Mutating a nanobody against an ATP synthase delta/epsilon subunit domain

The target, a Bacteroidota protein containing the N-terminal domain of the ATP synthase F1 delta/epsilon subunit: MTVEIVTPEATLLSGEASQVLVPGSKSPFAMRENHQAIVSSLTPGVVKITRPNGEEVRVRISGNSVVEQHANRVVIVAQEAEMAE

The starting nanobody, numbered sequentially rather than by an antibody scheme: QVQLQESGGGLVQTGGSLRLSCKASGRTSDILLMAWSRQAPGKQREFVASILWNGSRTYYSGSVKGRFTVSRDNAKETVYLQMNDLKPEDSAVYYCAAGLKGRIINLGGDYDYWGRGTQVTVSS

Structure prediction before any mutation:
Amino acid sequence: MTVEIVTPEATLLSGEASQVLVPGSKSPFAMRENHQAIVSSLTPGVVKITRPNGEEVRVRISGNSVVEQHANRVVIVAQEAEMAE
Amino acid sequence: QVQLQESGGGLVQTGGSLRLSCKASGRTSDILLMAWSRQAPGKQREFVASILWNGSRTYYSGSVKGRFTVSRDNAKETVYLQMNDLKPEDSAVYYCAAGLKGRIINLGGDYDYWGRGTQVTVSS
Repeated sequence: MTVEIVTPEATLLSGEASQVLVPGSKSPFAMRENHQAIVSSLTPGVVKITRPNGEEVRVRISGNSVVEQHANRVVIVAQEAEMAE
Repeated sequence: QVQLQESGGGLVQTGGSLRLSCKASGRTSDILLMAWSRQAPGKQREFVASILWNGSRTYYSGSVKGRFTVSRDNAKETVYLQMNDLKPEDSAVYYCAAGLKGRIINLGGDYDYWGRGTQVTVSS
């Protein structure tokens, strides 16, 4: 599947992922390849992206944020986002 | 504590247009998105379109993309579905639905609140 993290100013990150862990409003949840389309609100926190090769990438998001998945594309629309360690 | 009321359904010829409206009332501040779904006799209910409550993003099923447009009134309490180039297979009861913040919303599944539905019939 693909993942994209966008802000009003730019696309921060785009690429392949095997898993995307997001800070859901009630609890973190993992997104994997899935044919169901979903939308959820996110709380400030860290998005963890696992690449197909197992590499992990972390992005800190804040402000009003939403995640969408459709056709195995994950799009995170964040008010603010920056790469994290 | 959200009430949804659809209007605008009716009978239309193939190739014609209709505009559906959905008025939301009650505790609308909890709404994350509004959606349109439809159900034809003998078929499963299917997702048509959705729009984030703030109006920033829209989503369409493949069967309606390019023909239907979902939009929101400036007051943020009414959502529209503009249906153009209508076909007989678009005939169904159309439902307005709302998904709340704090939930994982499956666009093709169930929502937190549903309207009563409005019939759209497209004749050949």

The site comprised target strand residues Phe29, Ile38 to Ser41, Val66, Glu68, His70, Val75 and Val77, and loop residues Ser25, Lys26, Gln36 and Ala37. The binder's CDR3 ran alongside target residues 36 to 41, with CDR1 against the same stretch and CDR2 near target Glu68. All structures and binding changes described here were computed, not observed. Each candidate was made by mutating the current lead, initially the starting nanobody, and was compared with it.

1. The first candidate had tyrosine in place of Ile105, a CDR3 residue that paired backbone to backbone with target Val39. The predicted change in binding was a large decrease, and no reliable pose emerged. Tyrosine can make the same backbone hydrogen bond, so its bulky ring may have upset the loop's fit.

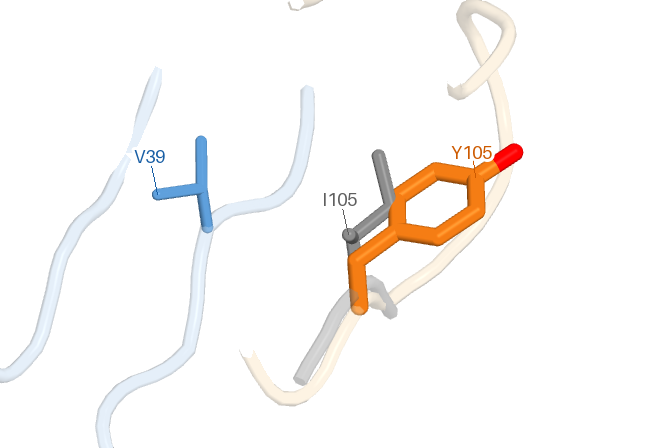
Tyrosine (new, orange) in place of Ile105 (old, gray), beside target Val39 (blue). Here and below, any dashes link polar atoms that lie close in one sampled model; only those that persist from model to model count as bonds in the text.

2. Threonine in place of Ile105 put a small, polar side chain at the same pairing with target Val39. With it, the binder was predicted to bind much more loosely, and its placement was uncertain. Threonine shares isoleucine's strand-favoring branch at the beta carbon, which suggested that nonpolar character mattered too.

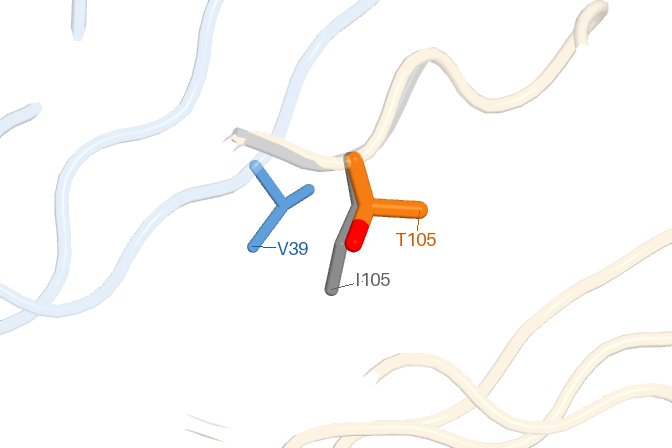
Threonine in place of Ile105, beside target Val39.

3. Tyrosine in place of Ile105, opposite target Val39, was combined with aspartate in place of Gly108, which had no steady target contact. Predicted affinity declined steeply, with no dependable pose. The tyrosine had fared as badly alone, so little could be learned about the aspartate.

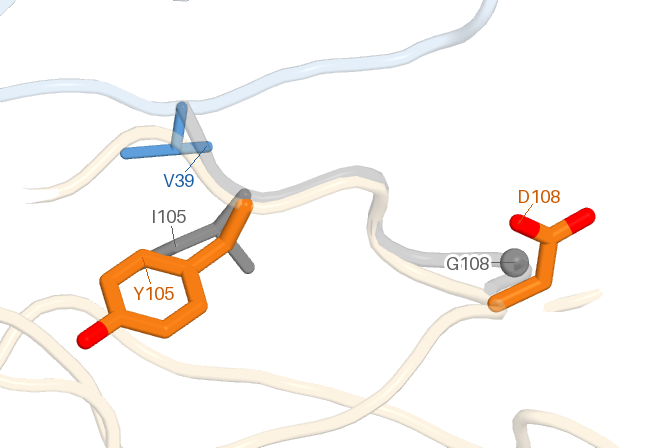
Tyrosine in place of Ile105 and aspartate in place of Gly108, with target Val39.

4. This candidate had leucine in place of Gly102, valine in place of Ile104 and leucine in place of Asn106. The glycine had made a backbone hydrogen bond to target Ser41, the isoleucine had lain against target Phe29, Ile38 and Ser40, and the asparagine had hydrogen-bonded to target Gln36. Computed affinity moved far downward, and the complex was poorly defined. Stiffening the loop, shortening a hydrophobic anchor or removing a polar side chain could each have contributed.

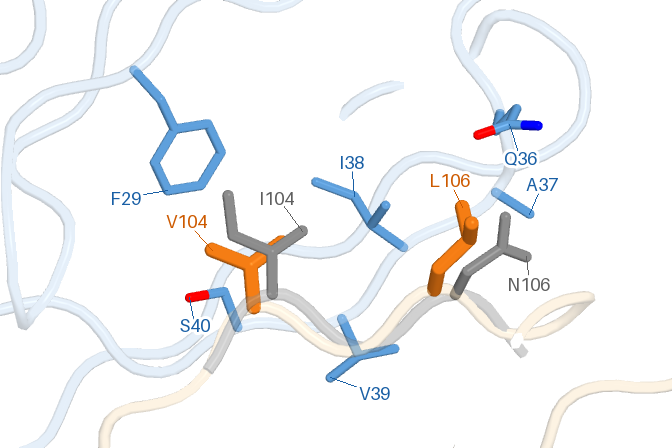
Valine in place of Ile104 and leucine in place of Asn106, with target Phe29 and Gln36 to Ser40.

5. Asparagine in place of Leu32, tryptophan in place of Ile105 and serine in place of Asn106 altered contacts with target Ser40 and Ser41, Val39, and Gln36, respectively. The candidate was predicted to be a much looser binder and had no trustworthy pose. The tryptophan recalled the earlier trouble with a ring at 105, but its effect was not isolated.

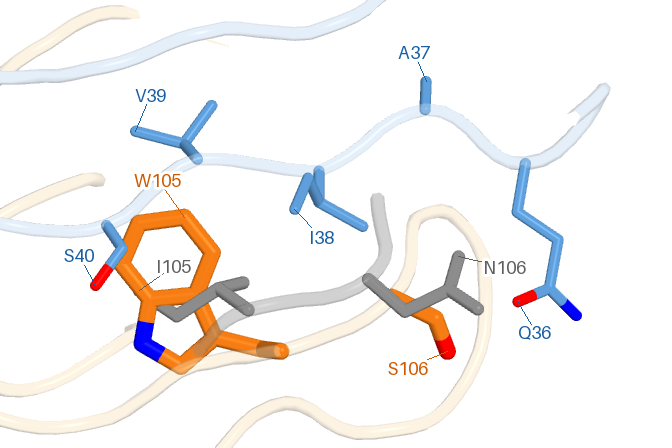
Tryptophan in place of Ile105 and serine in place of Asn106, overlaid on the lead's pose, with target Gln36 to Ser40.

6. The next candidate had leucine in place of Tyr59, leucine in place of Ile104 and valine in place of Ile105. The old residues had met target His70, the patch around target Phe29, and target Val39, respectively. The predicted change in binding was an increase, and this became the current lead. Leu59 touched target Glu68 as well as His70, while Leu104 and Val105 kept their predecessors' contacts. Binder Leu32 traded target Ser41 for Val39, binder Arg57 reached target Val75, and binder Arg103 lost its backbone hydrogen bond to target Ser40. A closer CDR2 fit was plausible, although no one mutation could be credited.

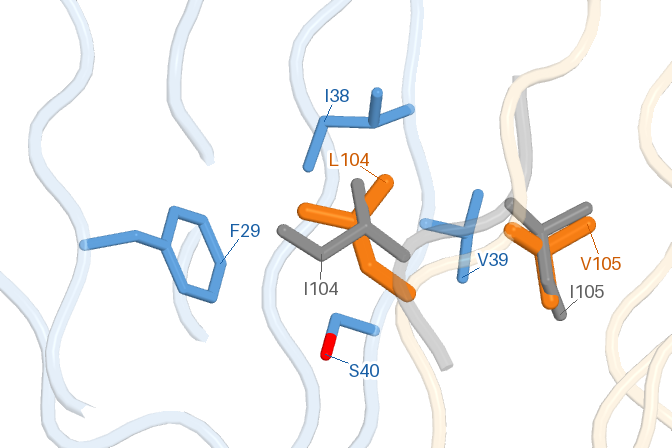
Leucine in place of Ile104 and valine in place of Ile105, with target Phe29 and Ile38 to Ser40.

7. Tyrosine was tried in place of both Leu59, which lay against target Glu68 and His70, and Asn106, the partner of target Gln36. The binder was then expected to bind far more loosely, and could not be placed reliably. Tyr59 had docked well in the starting nanobody, casting some suspicion on the ring that displaced the asparagine's amide.

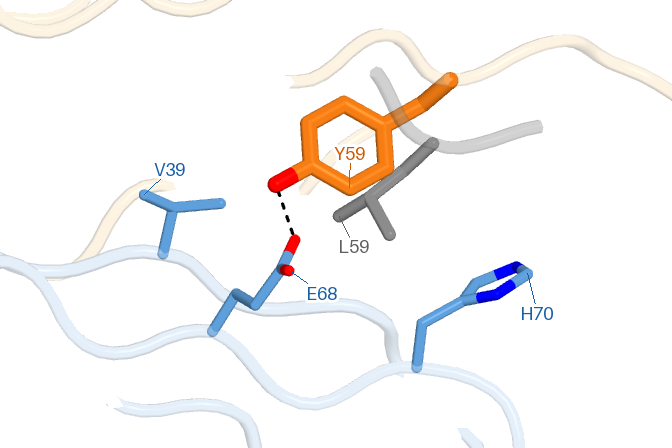
Tyrosine in place of Leu59, with target Val39, Glu68 and His70.

8. This candidate carried lysine in place of Leu33, phenylalanine in place of Leu104 and proline in place of Leu107. Leu33 had touched target Val39, Leu104 the Phe29 patch, and Leu107 target Ala37 to Val39, with backbone pairing to Ala37. Predicted affinity declined sharply, and no convincing pose remained. Proline lacks a backbone NH to donate, lysine brought charge toward a nonpolar surface, and phenylalanine added bulk; any might have been responsible.

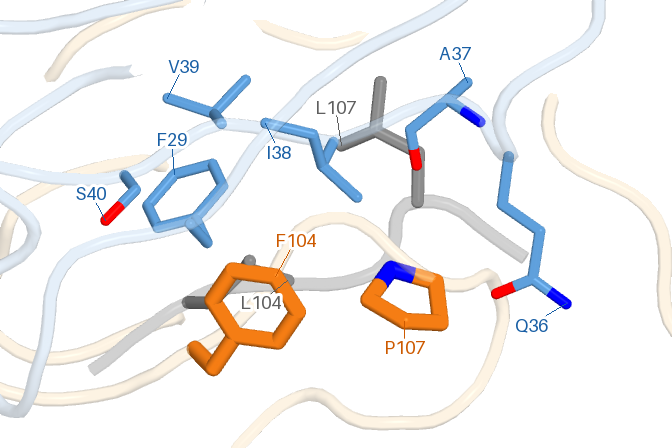
Phenylalanine in place of Leu104 and proline in place of Leu107, overlaid on the lead's pose, with target Phe29 and Gln36 to Ser40.

9. Phenylalanine in place of Leu59, beside target Glu68 and His70, came with valine in place of Leu107, which covered target Ala37 to Val39. Modelled affinity moved steeply downward, leaving the pose in doubt. Both mutations kept hydrophobic character, so shape or reach probably mattered at one position or both.

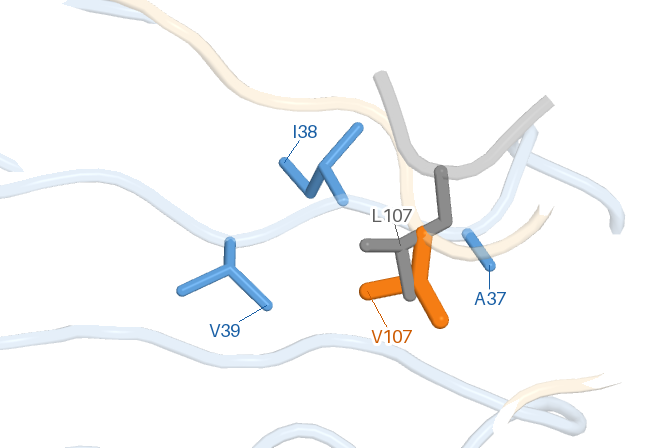
Valine in place of Leu107, with target Ala37, Ile38 and Val39.

10. Isoleucine in place of Leu52 changed only the branching of a CDR2 side chain that rested on target Val66. This was predicted to give a looser binder. Ile52 touched target Val39 instead, suggesting that leucine's shape was better suited to reaching Val66.

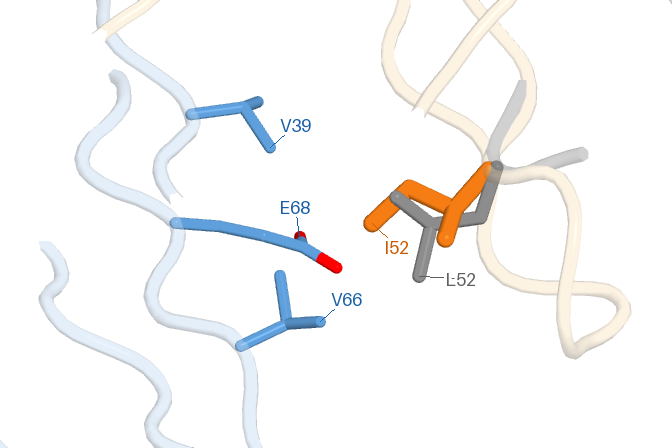
Isoleucine in place of Leu52, with target Val39, Val66 and Glu68.

11. Tyrosine in place of Leu59, at target Glu68 and His70, was paired with isoleucine in place of Arg103, which only grazed target Val39 to Ser41. The computed change in binding was a large decrease, with no settled pose. The arginine's faint contacts did not explain this, and the two mutations could not be separated.

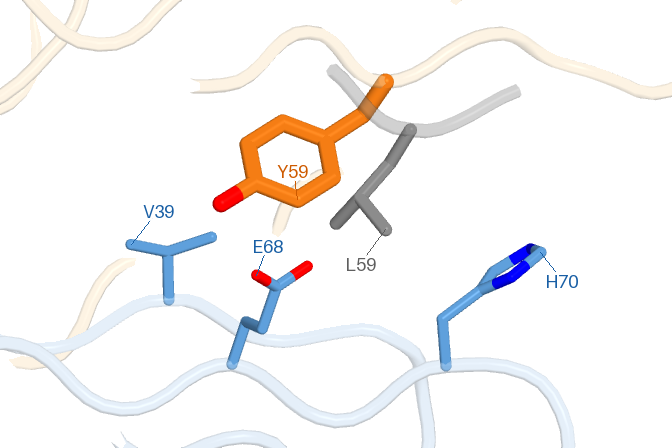
Tyrosine in place of Leu59, near target Val39, Glu68 and His70.

12. Histidine in place of Leu52 altered the contact with target Val66. The binder was predicted to hold the target much more loosely, and its position became uncertain. A flat, polar ring probably matched this nonpolar spot poorly, where even isoleucine had fallen short.

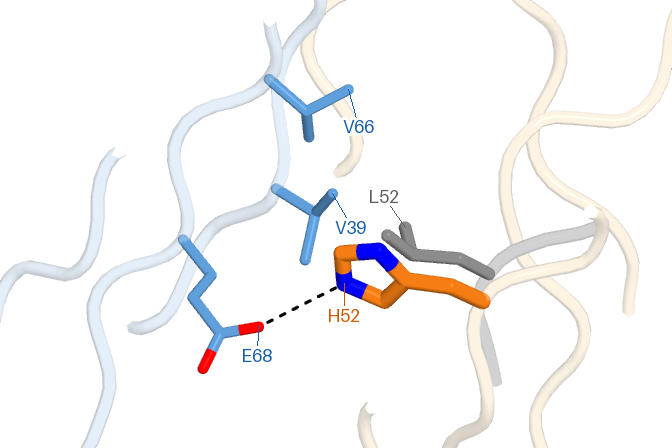
Histidine in place of Leu52, with target Val39, Val66 and Glu68.

13. Isoleucine in place of Leu104 restored the original residue facing target Phe29, Ile38 and Ser40. Predicted affinity improved, and the candidate became the current lead. Ile104 kept Phe29 and Ile38 but no longer clearly touched Ser40, so added contacts did not explain the gain. Its beta branch may have favored the extended backbone or fitted the patch more snugly.

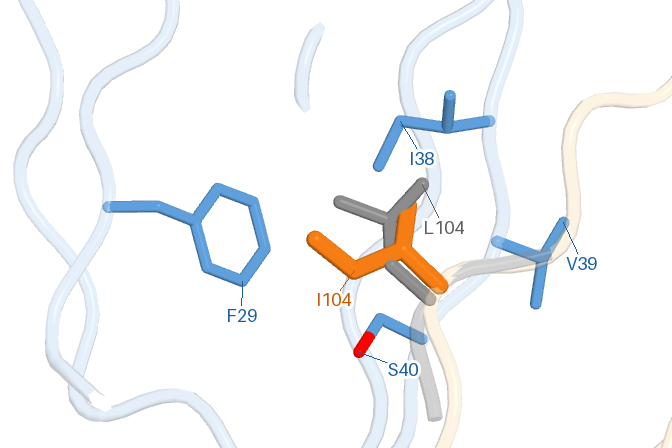
Isoleucine in place of Leu104, with target Phe29 and Ile38 to Ser40.

14. This candidate had proline in place of Arg103, which skimmed target Val39 to Ser41, and isoleucine in place of Val105, the backbone partner of target Val39. Computed affinity moved upward, and both mutations passed into the current lead. Pro103 only brushed target Lys26, Val39 and Ser40, Ile105 kept the pairing, and binder Leu32 regained target Ser41. Proline may have steadied the loop, or isoleucine may have supported it better than valine.

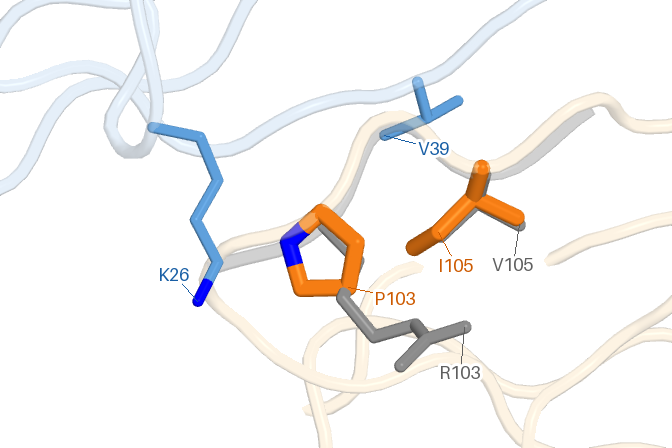
Proline in place of Arg103 and isoleucine in place of Val105, with target Lys26 and Val39.

15. Asparagine in place of Leu59, histidine in place of Ile104 and isoleucine in place of Asn106 changed the residues facing target Glu68 and His70, the Phe29 patch, and Gln36, respectively. The prediction was for a far looser binder. Asn59 hydrogen-bonded to target Glu68 and still touched His70, but His104 retained only Phe29, Ile106 touched Gln36 without a hydrogen bond, and binder Leu32 lost target Ser41. The losses along CDR3 probably outweighed the new bond.

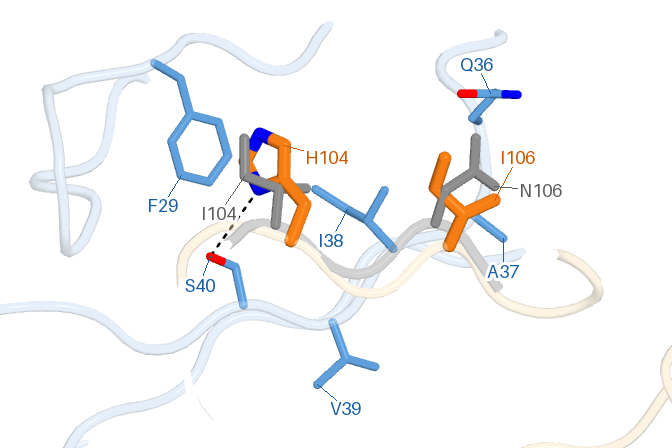
Histidine in place of Ile104 and isoleucine in place of Asn106, with target Phe29 and Gln36 to Ser40.

16. Tyrosine in place of Gly102 added a side chain where the backbone hydrogen-bonded to target Ser41. The predicted change in binding was a large decrease. Tyr102 made only glancing contact with target Ser25, Lys26 and Ser41, and the hydrogen bond passed to binder Lys101. The loop apparently shifted, perhaps because its earlier shape relied on glycine's small size or flexibility.

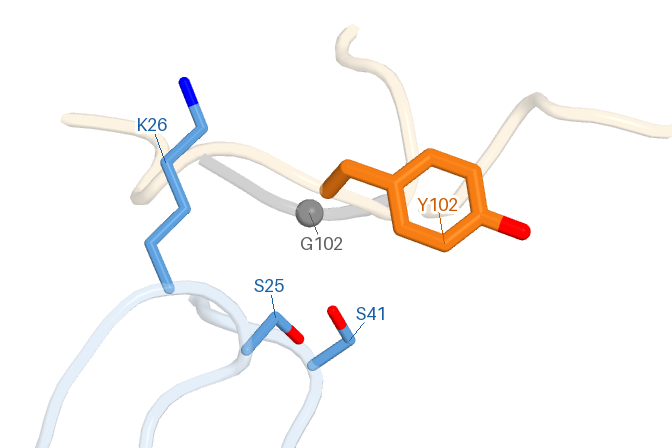
Tyrosine in place of Gly102, with target Ser25, Lys26 and Ser41.

17. Glycine in place of Leu107 removed the side chain covering target Ala37 to Val39. The binder was then expected to bind much more loosely, and no credible pose was found. Glycine could still pair with the Ala37 backbone, so lost hydrophobic contact or added flexibility was the likely cause.

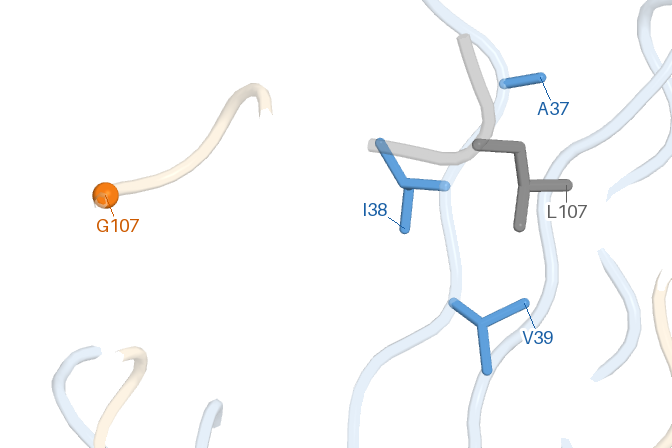
Glycine in place of Leu107, overlaid on the lead's pose, with target Ala37 to Val39.

18. Tyrosine in place of Leu32, which lay against target Ser40 and Ser41, accompanied tryptophan in place of Pro103, which sat lightly by target Lys26, Val39 and Ser40. Predicted affinity declined greatly, and the pose was unreliable. Either ring might have crowded the site, and the loop also lost proline's constraint.

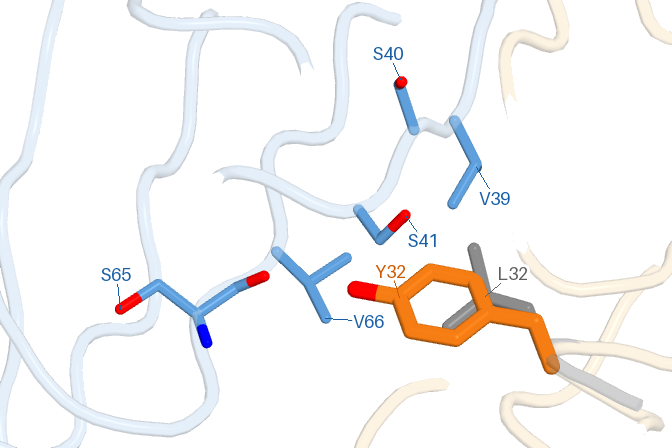
Tyrosine in place of Leu32, overlaid on the lead's pose, with target Val39 to Ser41, Ser65 and Val66.

The best design overall was candidate 14: QVQLQESGGGLVQTGGSLRLSCKASGRTSDILLMAWSRQAPGKQREFVASILWNGSRTLYSGSVKGRFTVSRDNAKETVYLQMNDLKPEDSAVYYCAAGLKGPIINLGGDYDYWGRGTQVTVSS

It differed from the start only by leucine in place of Tyr59 and proline in place of Arg103. Its interface was confidently modelled, and it was predicted to bind far more tightly than the starting nanobody.

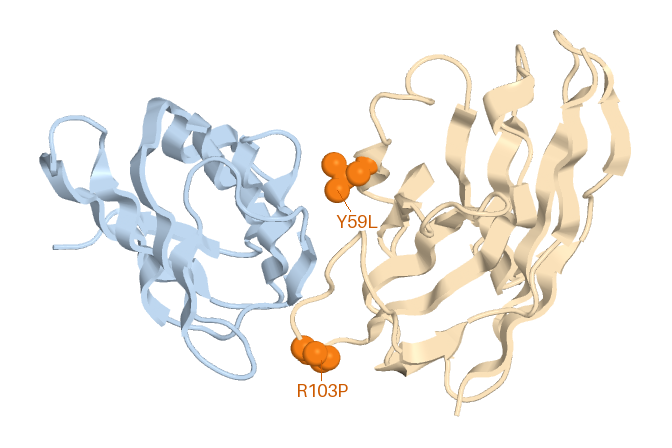
The final complex, with the target pale blue, the binder pale orange and the side chains that differ from the start as orange spheres.

For this target, the predictions favored a CDR3 paired with the target's backbone, through binder Ile105 at Val39 and binder Leu107 at Ala37, and supported by aliphatic side chains. Isoleucine at 104 suited target Phe29 and Ile38, leucine at 107 covered target Ala37 to Val39, and 105 accepted isoleucine or valine. Gly102 held target Ser41, and Asn106 bonded to target Gln36, although the asparagine was never tested alone.

Outside CDR3, the favored design set Leu52 on target Val66, Leu33 on target Val39 and Leu32 on target Ser40 and Ser41, while Arg57 formed a salt bridge with target Glu68. Leu59, against target Glu68 and His70, and Pro103 belonged to the best combination, without separate proof for either. The predictions argued against tyrosine or threonine at 105, tyrosine at 102, glycine at 107, and isoleucine or histidine at 52. Every candidate that introduced an aromatic ring fared much worse, so compact, closely fitted side chains were the better prospect.